# A nanobody against the molybdopterin synthase catalytic subunit

The target was the molybdopterin synthase catalytic subunit from a Gammaproteobacteria bacterium.

Target sequence: MIKLSKNPFNPYQELAKWTKIQENGKYGACCNFIGTMRDFNLSDNVTHMSLQHYDKMTIKQLENITKICQDKFKIIDSLMIHRIGDIEPNDTIVLIATISAHRDEAFKSCRFLIEELKHKATFWKQETLKNTQKRWVLGN

Starting nanobody, numbered sequentially along the chain: QVQLVESGGGLVQPGRSLRLSCAASGYDFDGLPMAWYRQAPGKQRELVASIFDDDITDYADSVKGRFTISRDNGKNTVYLQMNSLKPEDTAVYYCNVQGTRYWGQGTQVTVSS

Co-folded model of the target and the binder:
Amino acid sequence: MIKLSKNPFNPYQELAKWTKIQENGKYGACCNFIGTMRDFNLSDNVTHMSLQHYDKMTIKQLENITKICQDKFKIIDSLMIHRIGDIEPNDTIVLIATISAHRDEAFKSCRFLIEELKHKATFWKQETLKNTQKRWVLGN
Amino acid sequence: QVQLVESGGGLVQPGRSLRLSCAASGYDFDGLPMAWYRQAPGKQRELVASIFDDDITDYADSVKGRFTISRDNGKNTVYLQMNSLKPEDTAVYYCNVQGTRYWGQGTQVTVSS
């Protein structure tokens, strides 16, 4: 499942909702990663972030990453939720989860998804510093 | 279990409109990331449109400005309004929960004089 959200979201509630759609007794492991906005980057204090993405490119990249993950690791399902728009410190930026029959596939697939997201998915982000200066930063 | 059923396909002349529907069941549809895909004969399935939480939408370049994705969470239904149809839009159209294995069986759209 691939989601984009302009609004703050609770990753634990999203995990609970997503796991309810899964068939009972078919998975034995769930691995997840939660990325949050820090109040610092590049040795500066960061008070606000705006994420911009190129919709067609970002969605297609997330689909390709998900498809490769499903073909490479015997997972039952995956979840990827990414925040877009205006983000504040401690906001959840990304939730990744994978479910599989066994723990090894869950760990490997979850790690694969976050690493591929960081290297292949393109987000342009504008950071607002504590001194009110703005800068563009490529990546996550 | 999640089930998706597409409807509203048919044969139409170029320049006409169709509205596709995808009814979802067995899941809370509110906030569900929904997509339309299409597959022409001998081609790979391609993303046409996506709709996310907060009515965030995305479109393929080939349909932008002609097609509109929308939803009615009260009816657990997603729509694809297809205006100014071209012969190149001829395909089987599939509803999907974005990035999952949950697909409908598809509905045929044929644009021909």

All structures and binding outcomes described here were predicted by computation, and none was measured.

## CDR2 and position 33 of CDR1

The first variant carried D54N in the binder's CDR2, where the aspartate had hydrogen-bonded to target N7. It was predicted to be a worse binder, so the starting design remained the current lead. The variant could not be placed reliably on the target, leaving no contacts to explain why removing this charge mattered.

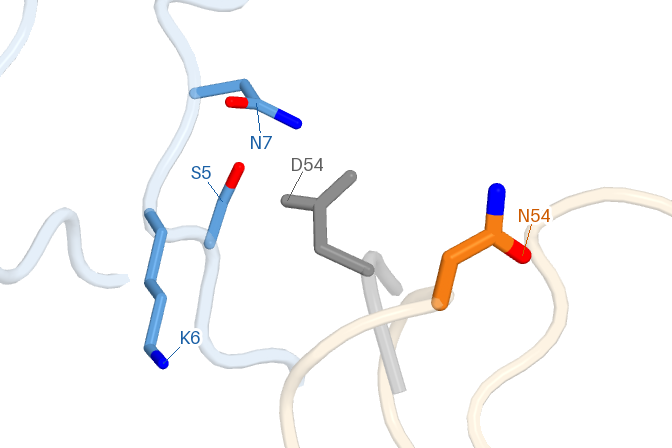
Binder mutation D54N near target S5, K6 and N7, with the old side chain in gray, the new one in orange and target residues in blue. These views use one predicted model apiece and draw its polar contacts as dashes; the text goes by what most predictions agree on, which may be fewer bonds.

P33K replaced a CDR1 proline that rested against target M1, I2 and K3. As a result, predicted affinity held, and the mutation was not kept. In a shifted pose, the lysine touched target I59 and formed a salt bridge with target E63, while binder Y37 lost its hydrogen bond to that glutamate. The gains and losses may have cancelled.

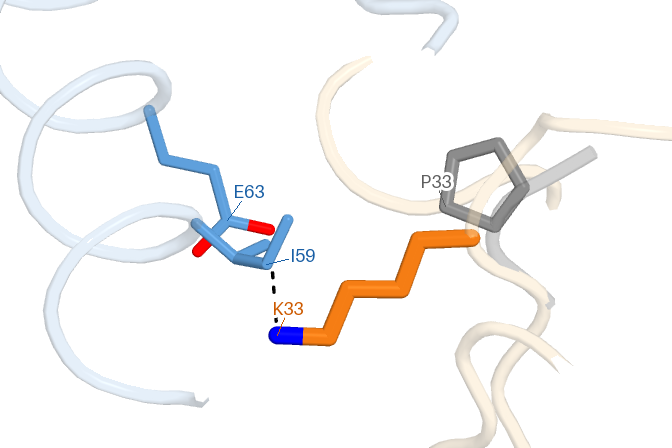
P33K beside target I59 and E63, with the old binder laid onto the new pose.

I56L altered a CDR2 side chain lying against target L4, S5, K6 and I84. With this mutation, modelled binding improved, and the variant became the current lead. The leucine kept target L4 and I84 but exchanged S5 and K6 for Y54. Moving the branch point one carbon outward probably let it reach a more hydrophobic surface.

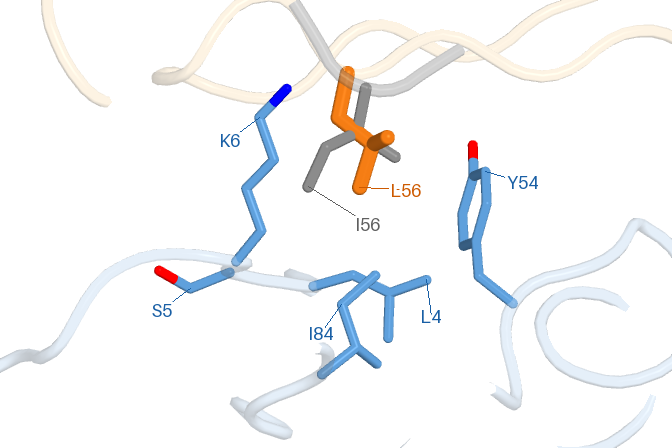
I56L among target L4, S5, K6, Y54 and I84.

P33L changed the proline beside target M1, I2 and K3 to leucine. Computed against the current lead, the outcome was positive for binding, and P33L was carried forward with I56L. The pose shifted, and the leucine contacted target I2, I59 and E63 while forming a backbone hydrogen bond with I2. Binder Y27 also gained contacts with target M1 and W18. Unlike proline, leucine has a backbone NH to donate, but so did the lysine tried earlier. The benefit therefore probably also required a hydrophobic side chain that fitted against the two target isoleucines.

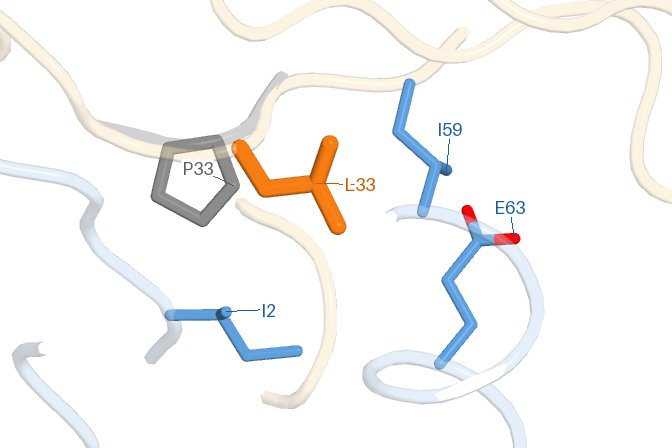
P33L beside target I2, I59 and E63, with the old binder laid onto the new pose.

## CDR3 and CDR1 around target M1, I21 and I76

Y102R replaced a CDR3 tyrosine that leaned on target I21 and hydrogen-bonded to its backbone. Following the mutation, the complex was predicted to be less stable, and the current lead was retained. The arginine instead made a hydrogen bond to target Q22 and a salt bridge with target D77, while binder D28 lost its salt bridge to target K17. The new polar contacts, which must compete with water, apparently did not repay the loss of aromatic packing.

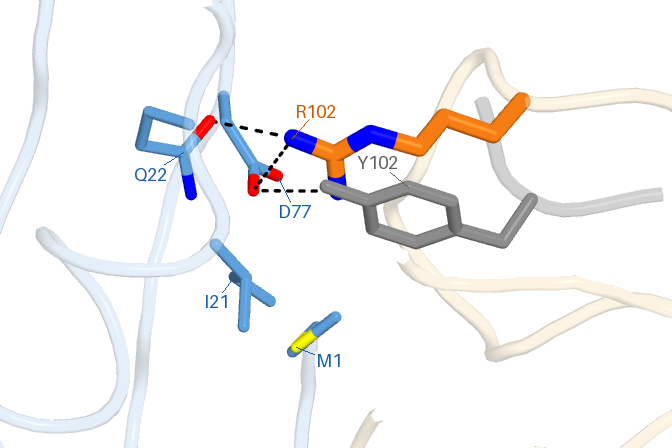
Y102R with target M1, I21, Q22 and D77.

The next variant combined Y27F and R101K. In CDR1, Y27 had nestled against target M1, K17, W18 and I21, whereas R101 in CDR3 only grazed target I76. The prediction marked this as a much worse binder, and both mutations were dropped. No dependable pose emerged, so the effect could not be traced to the missing tyrosine hydroxyl, the change to lysine or the two together.

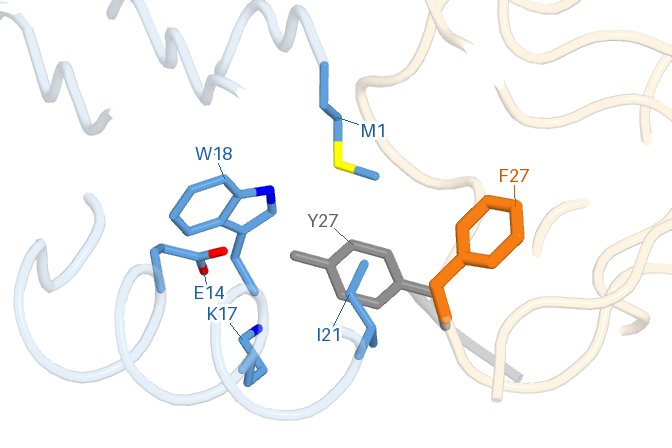
Y27F with target M1, E14, K17, W18 and I21.

R101I changed only the arginine at the fringe of target I76. As a result, computed affinity decreased sharply, and the variant was set aside. The isoleucine made equally little contact with target I76, while binder V2 lost target I21 and binder F52 lost target L62. A branched hydrophobic residue may have been poorly accommodated in this loop, but the contacts did not explain so large a loss.

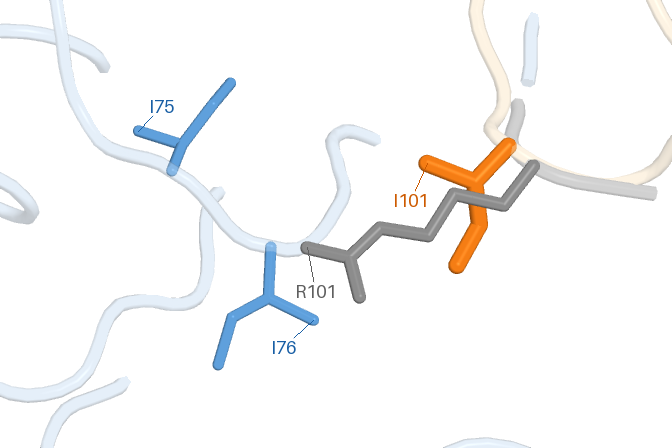
R101I near target I75 and I76.

L32M replaced a CDR1 leucine that touched target M1 and K3. With methionine there, predicted binding weakened greatly, and the current lead stood. The new side chain kept both partners, but binder L33 lost its backbone bond to target I2, and binder Y27 and D28 lost target W18 and K17, respectively. The more flexible methionine may have supported the shape of CDR1 less well.

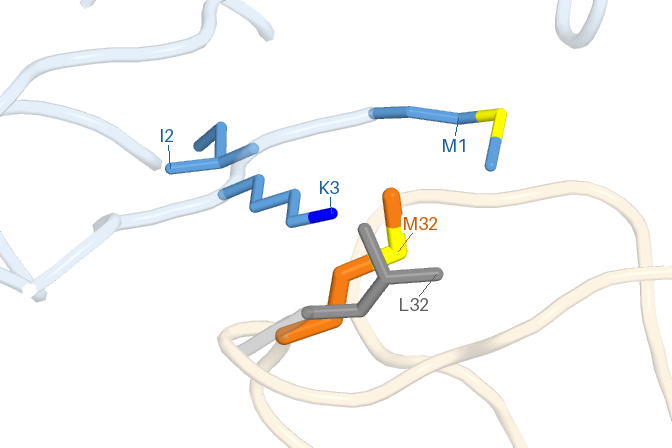
L32M beside target M1, I2 and K3.

L32F was then paired with T100S, changing the same leucine and a CDR3 threonine that also lay against target M1. Relative to the current lead, the computed outcome was favorable for binding, and both mutations were kept. The phenylalanine retained target M1 and K3 and added I2 and L79, while the serine still touched M1. Binder F29 and Y102 also closed in on that methionine. The broader reach of a rigid aromatic ring was a plausible cause, although neither mutation was tested alone.

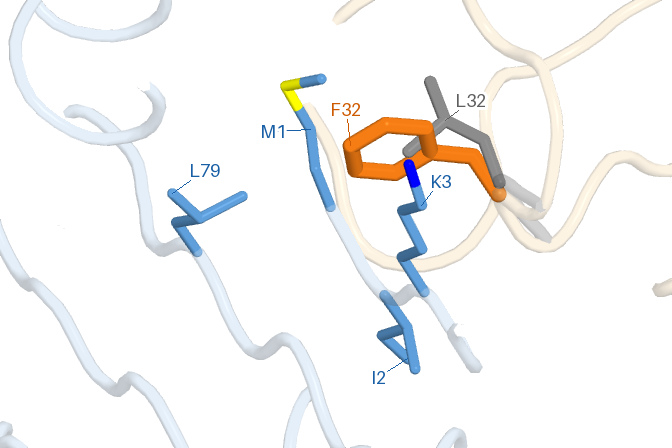
L32F among target M1, I2, K3 and L79.

## Packing around the target's first strand and nearby helices

F52G removed a CDR2 ring that contacted target I2, K3, L4, I59 and L62. Following this mutation, the modelled complex was less stable, so phenylalanine stayed. Glycine made no persistent contact, and binder G31 lost its backbone hydrogen bond with target L4. The ring had probably filled a hydrophobic space between strand and helix.

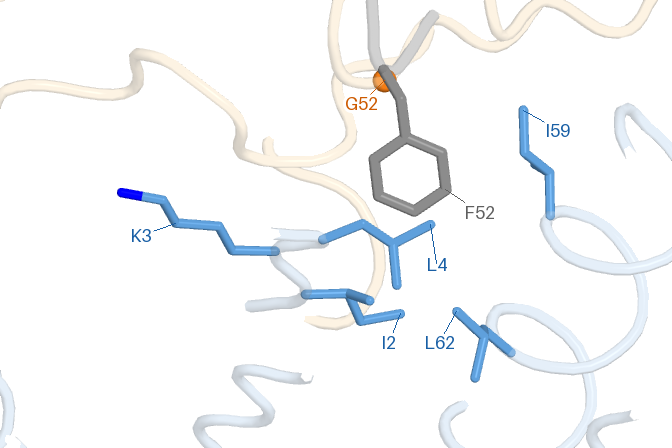
F52G with target I2, K3, L4, I59 and L62.

Y27D and L56Q were introduced together. The tyrosine had covered target M1, K17, W18 and I21, and the leucine by now lay against target D55 and I59. This variant was expected to be a far worse binder and was discarded. The aspartate merely brushed target K17, and the glutamine settled against target Y54. Trading two largely nonpolar side chains for polar ones likely gave up buried surface, though their separate costs were unknown.

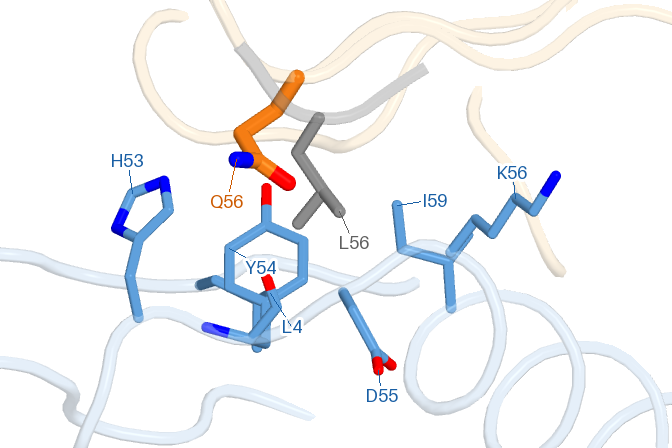
L56Q with target L4, H53, Y54, D55, K56 and I59.

F32E and L33F changed neighbors in CDR1. Binder F32 had contacted target M1, I2, K3 and L79, while binder L33 touched target I2 and I59 and bonded to the I2 backbone. As a result of the pair, predicted affinity fell steeply, and neither was kept. The glutamate touched only target K3, and the new phenylalanine met target L4 and I59 without the backbone bond. Charge at a hydrophobic site, extra bulk next to it, or both may have disturbed the loop's pairing with the strand.

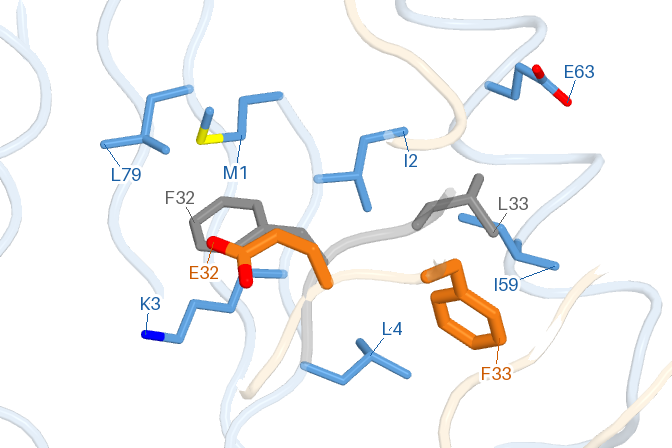
F32E and L33F with target M1, I2, K3, L4, I59, E63 and L79.

## The rim and center of the interface

D58E lengthened a CDR2 residue that formed a salt bridge with target K60, and the accompanying Y102W enlarged the CDR3 ring resting on target M1 and I21. With both mutations, predicted binding held steady, and the current lead was unchanged. The glutamate preserved the salt bridge and added packing against target I59 and K60, while the tryptophan kept the tyrosine's partners. Both sites seemed to tolerate a larger residue of similar chemistry, although opposing effects could have cancelled.

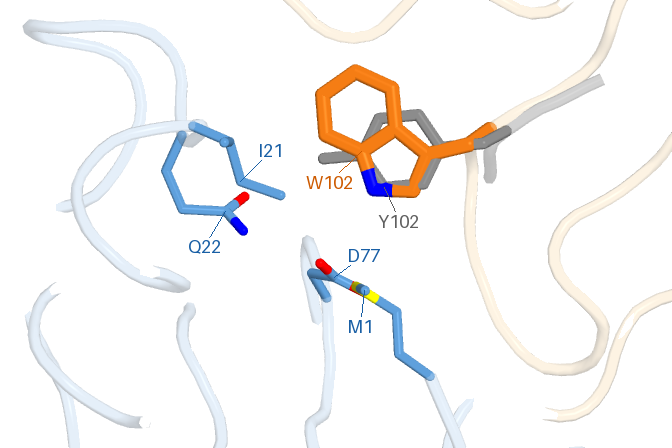
Y102W with target M1, I21, Q22 and D77.

F32L and L33P restored the starting residues at two CDR1 positions that together contacted target M1, I2, K3, I59 and L79. Computed against the current lead, the outcome was strongly negative for binding, and the reversions were not adopted. The pose shifted, leaving the leucine on target M1 alone and the proline on target M1, I2 and K3, without the backbone bond. Because I56L and T100S were still present, much of the current lead's advantage appeared to depend on this CDR1 pair.

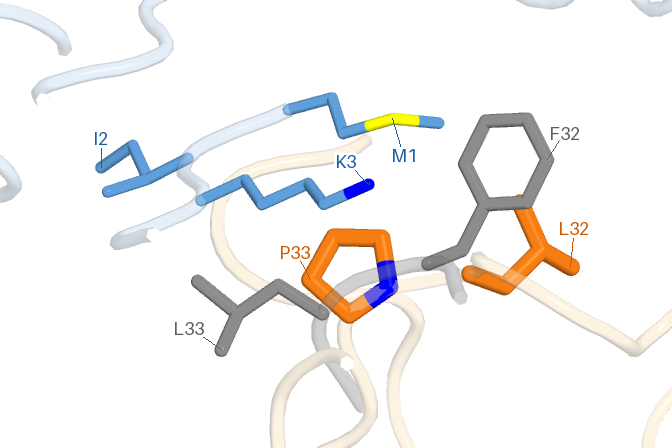
L33P and F32L beside target M1, I2 and K3, with the old binder laid onto the new pose.

R101N replaced the CDR3 arginine, which in the current lead hydrogen-bonded to target Q22 and the backbone of target I76. Following the mutation, the complex was predicted to be about equally stable, and arginine was retained. The asparagine scarcely reached target I76, and binder S100 lost contact with target M1. The arginine's hydrogen bonds therefore seemed to contribute little. The earlier cost of isoleucine may have reflected its shape or hydrophobicity, although it was tested in a different lead.

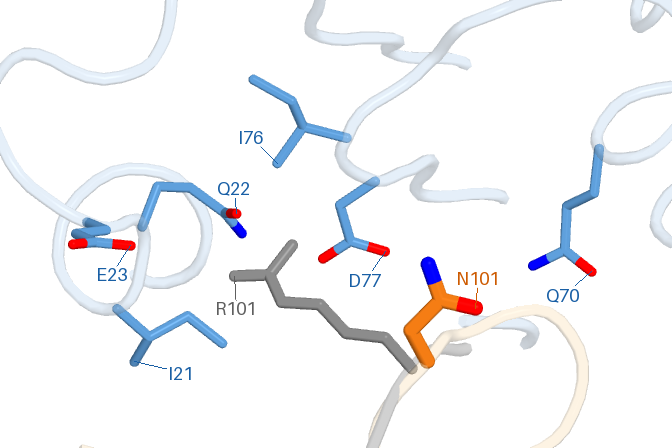
R101N with target I21, Q22, E23, Q70, I76 and D77.

## The interface as a whole

The best design carried L32F, L33 from P33L, I56L and T100S. Its interface was modelled with confidence, and it was predicted to bind far better than the starting nanobody.

Final sequence: QVQLVESGGGLVQPGRSLRLSCAASGYDFDGFLMAWYRQAPGKQRELVASIFDDDLTDYADSVKGRFTISRDNGKNTVYLQMNSLKPEDTAVYYCNVQGSRYWGQGTQVTVSS

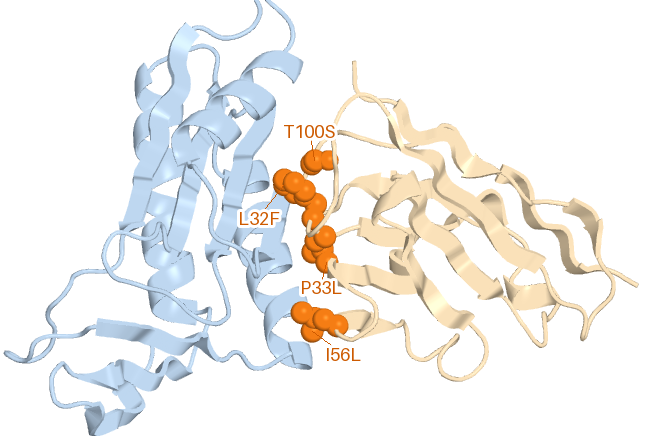
The final complex, with the target in pale blue, the binder in pale orange and the side chains that differ from the start as orange spheres.

The predictions favored a binder that paired its backbone with the target's first strand and surrounded that strand with hydrophobic side chains. Binder G99, L33 and G31 supplied backbone hydrogen bonds to target M1, I2 and L4, respectively. Leucine was preferred at binder positions 33 and 56, and phenylalanine at 52 spanned the strand and the helix bearing target I59 and L62. Phenylalanine at binder position 32, introduced with serine at 100, extended the packing to target L79. Binder Y27 and an aromatic residue at 102 covered target M1 and I21.

The rim appeared more permissive, accepting either acidic residue at binder position 58 and either arginine or asparagine at 101. The predictions argued against methionine at binder position 32, glycine at 52, asparagine at 54, isoleucine at 101 and arginine at 102. Paired mutations also suggested caution about replacing Y27 or placing polar residues at 32 and 56. Overall, they favored close hydrophobic packing around intact backbone hydrogen bonds over the addition of salt bridges.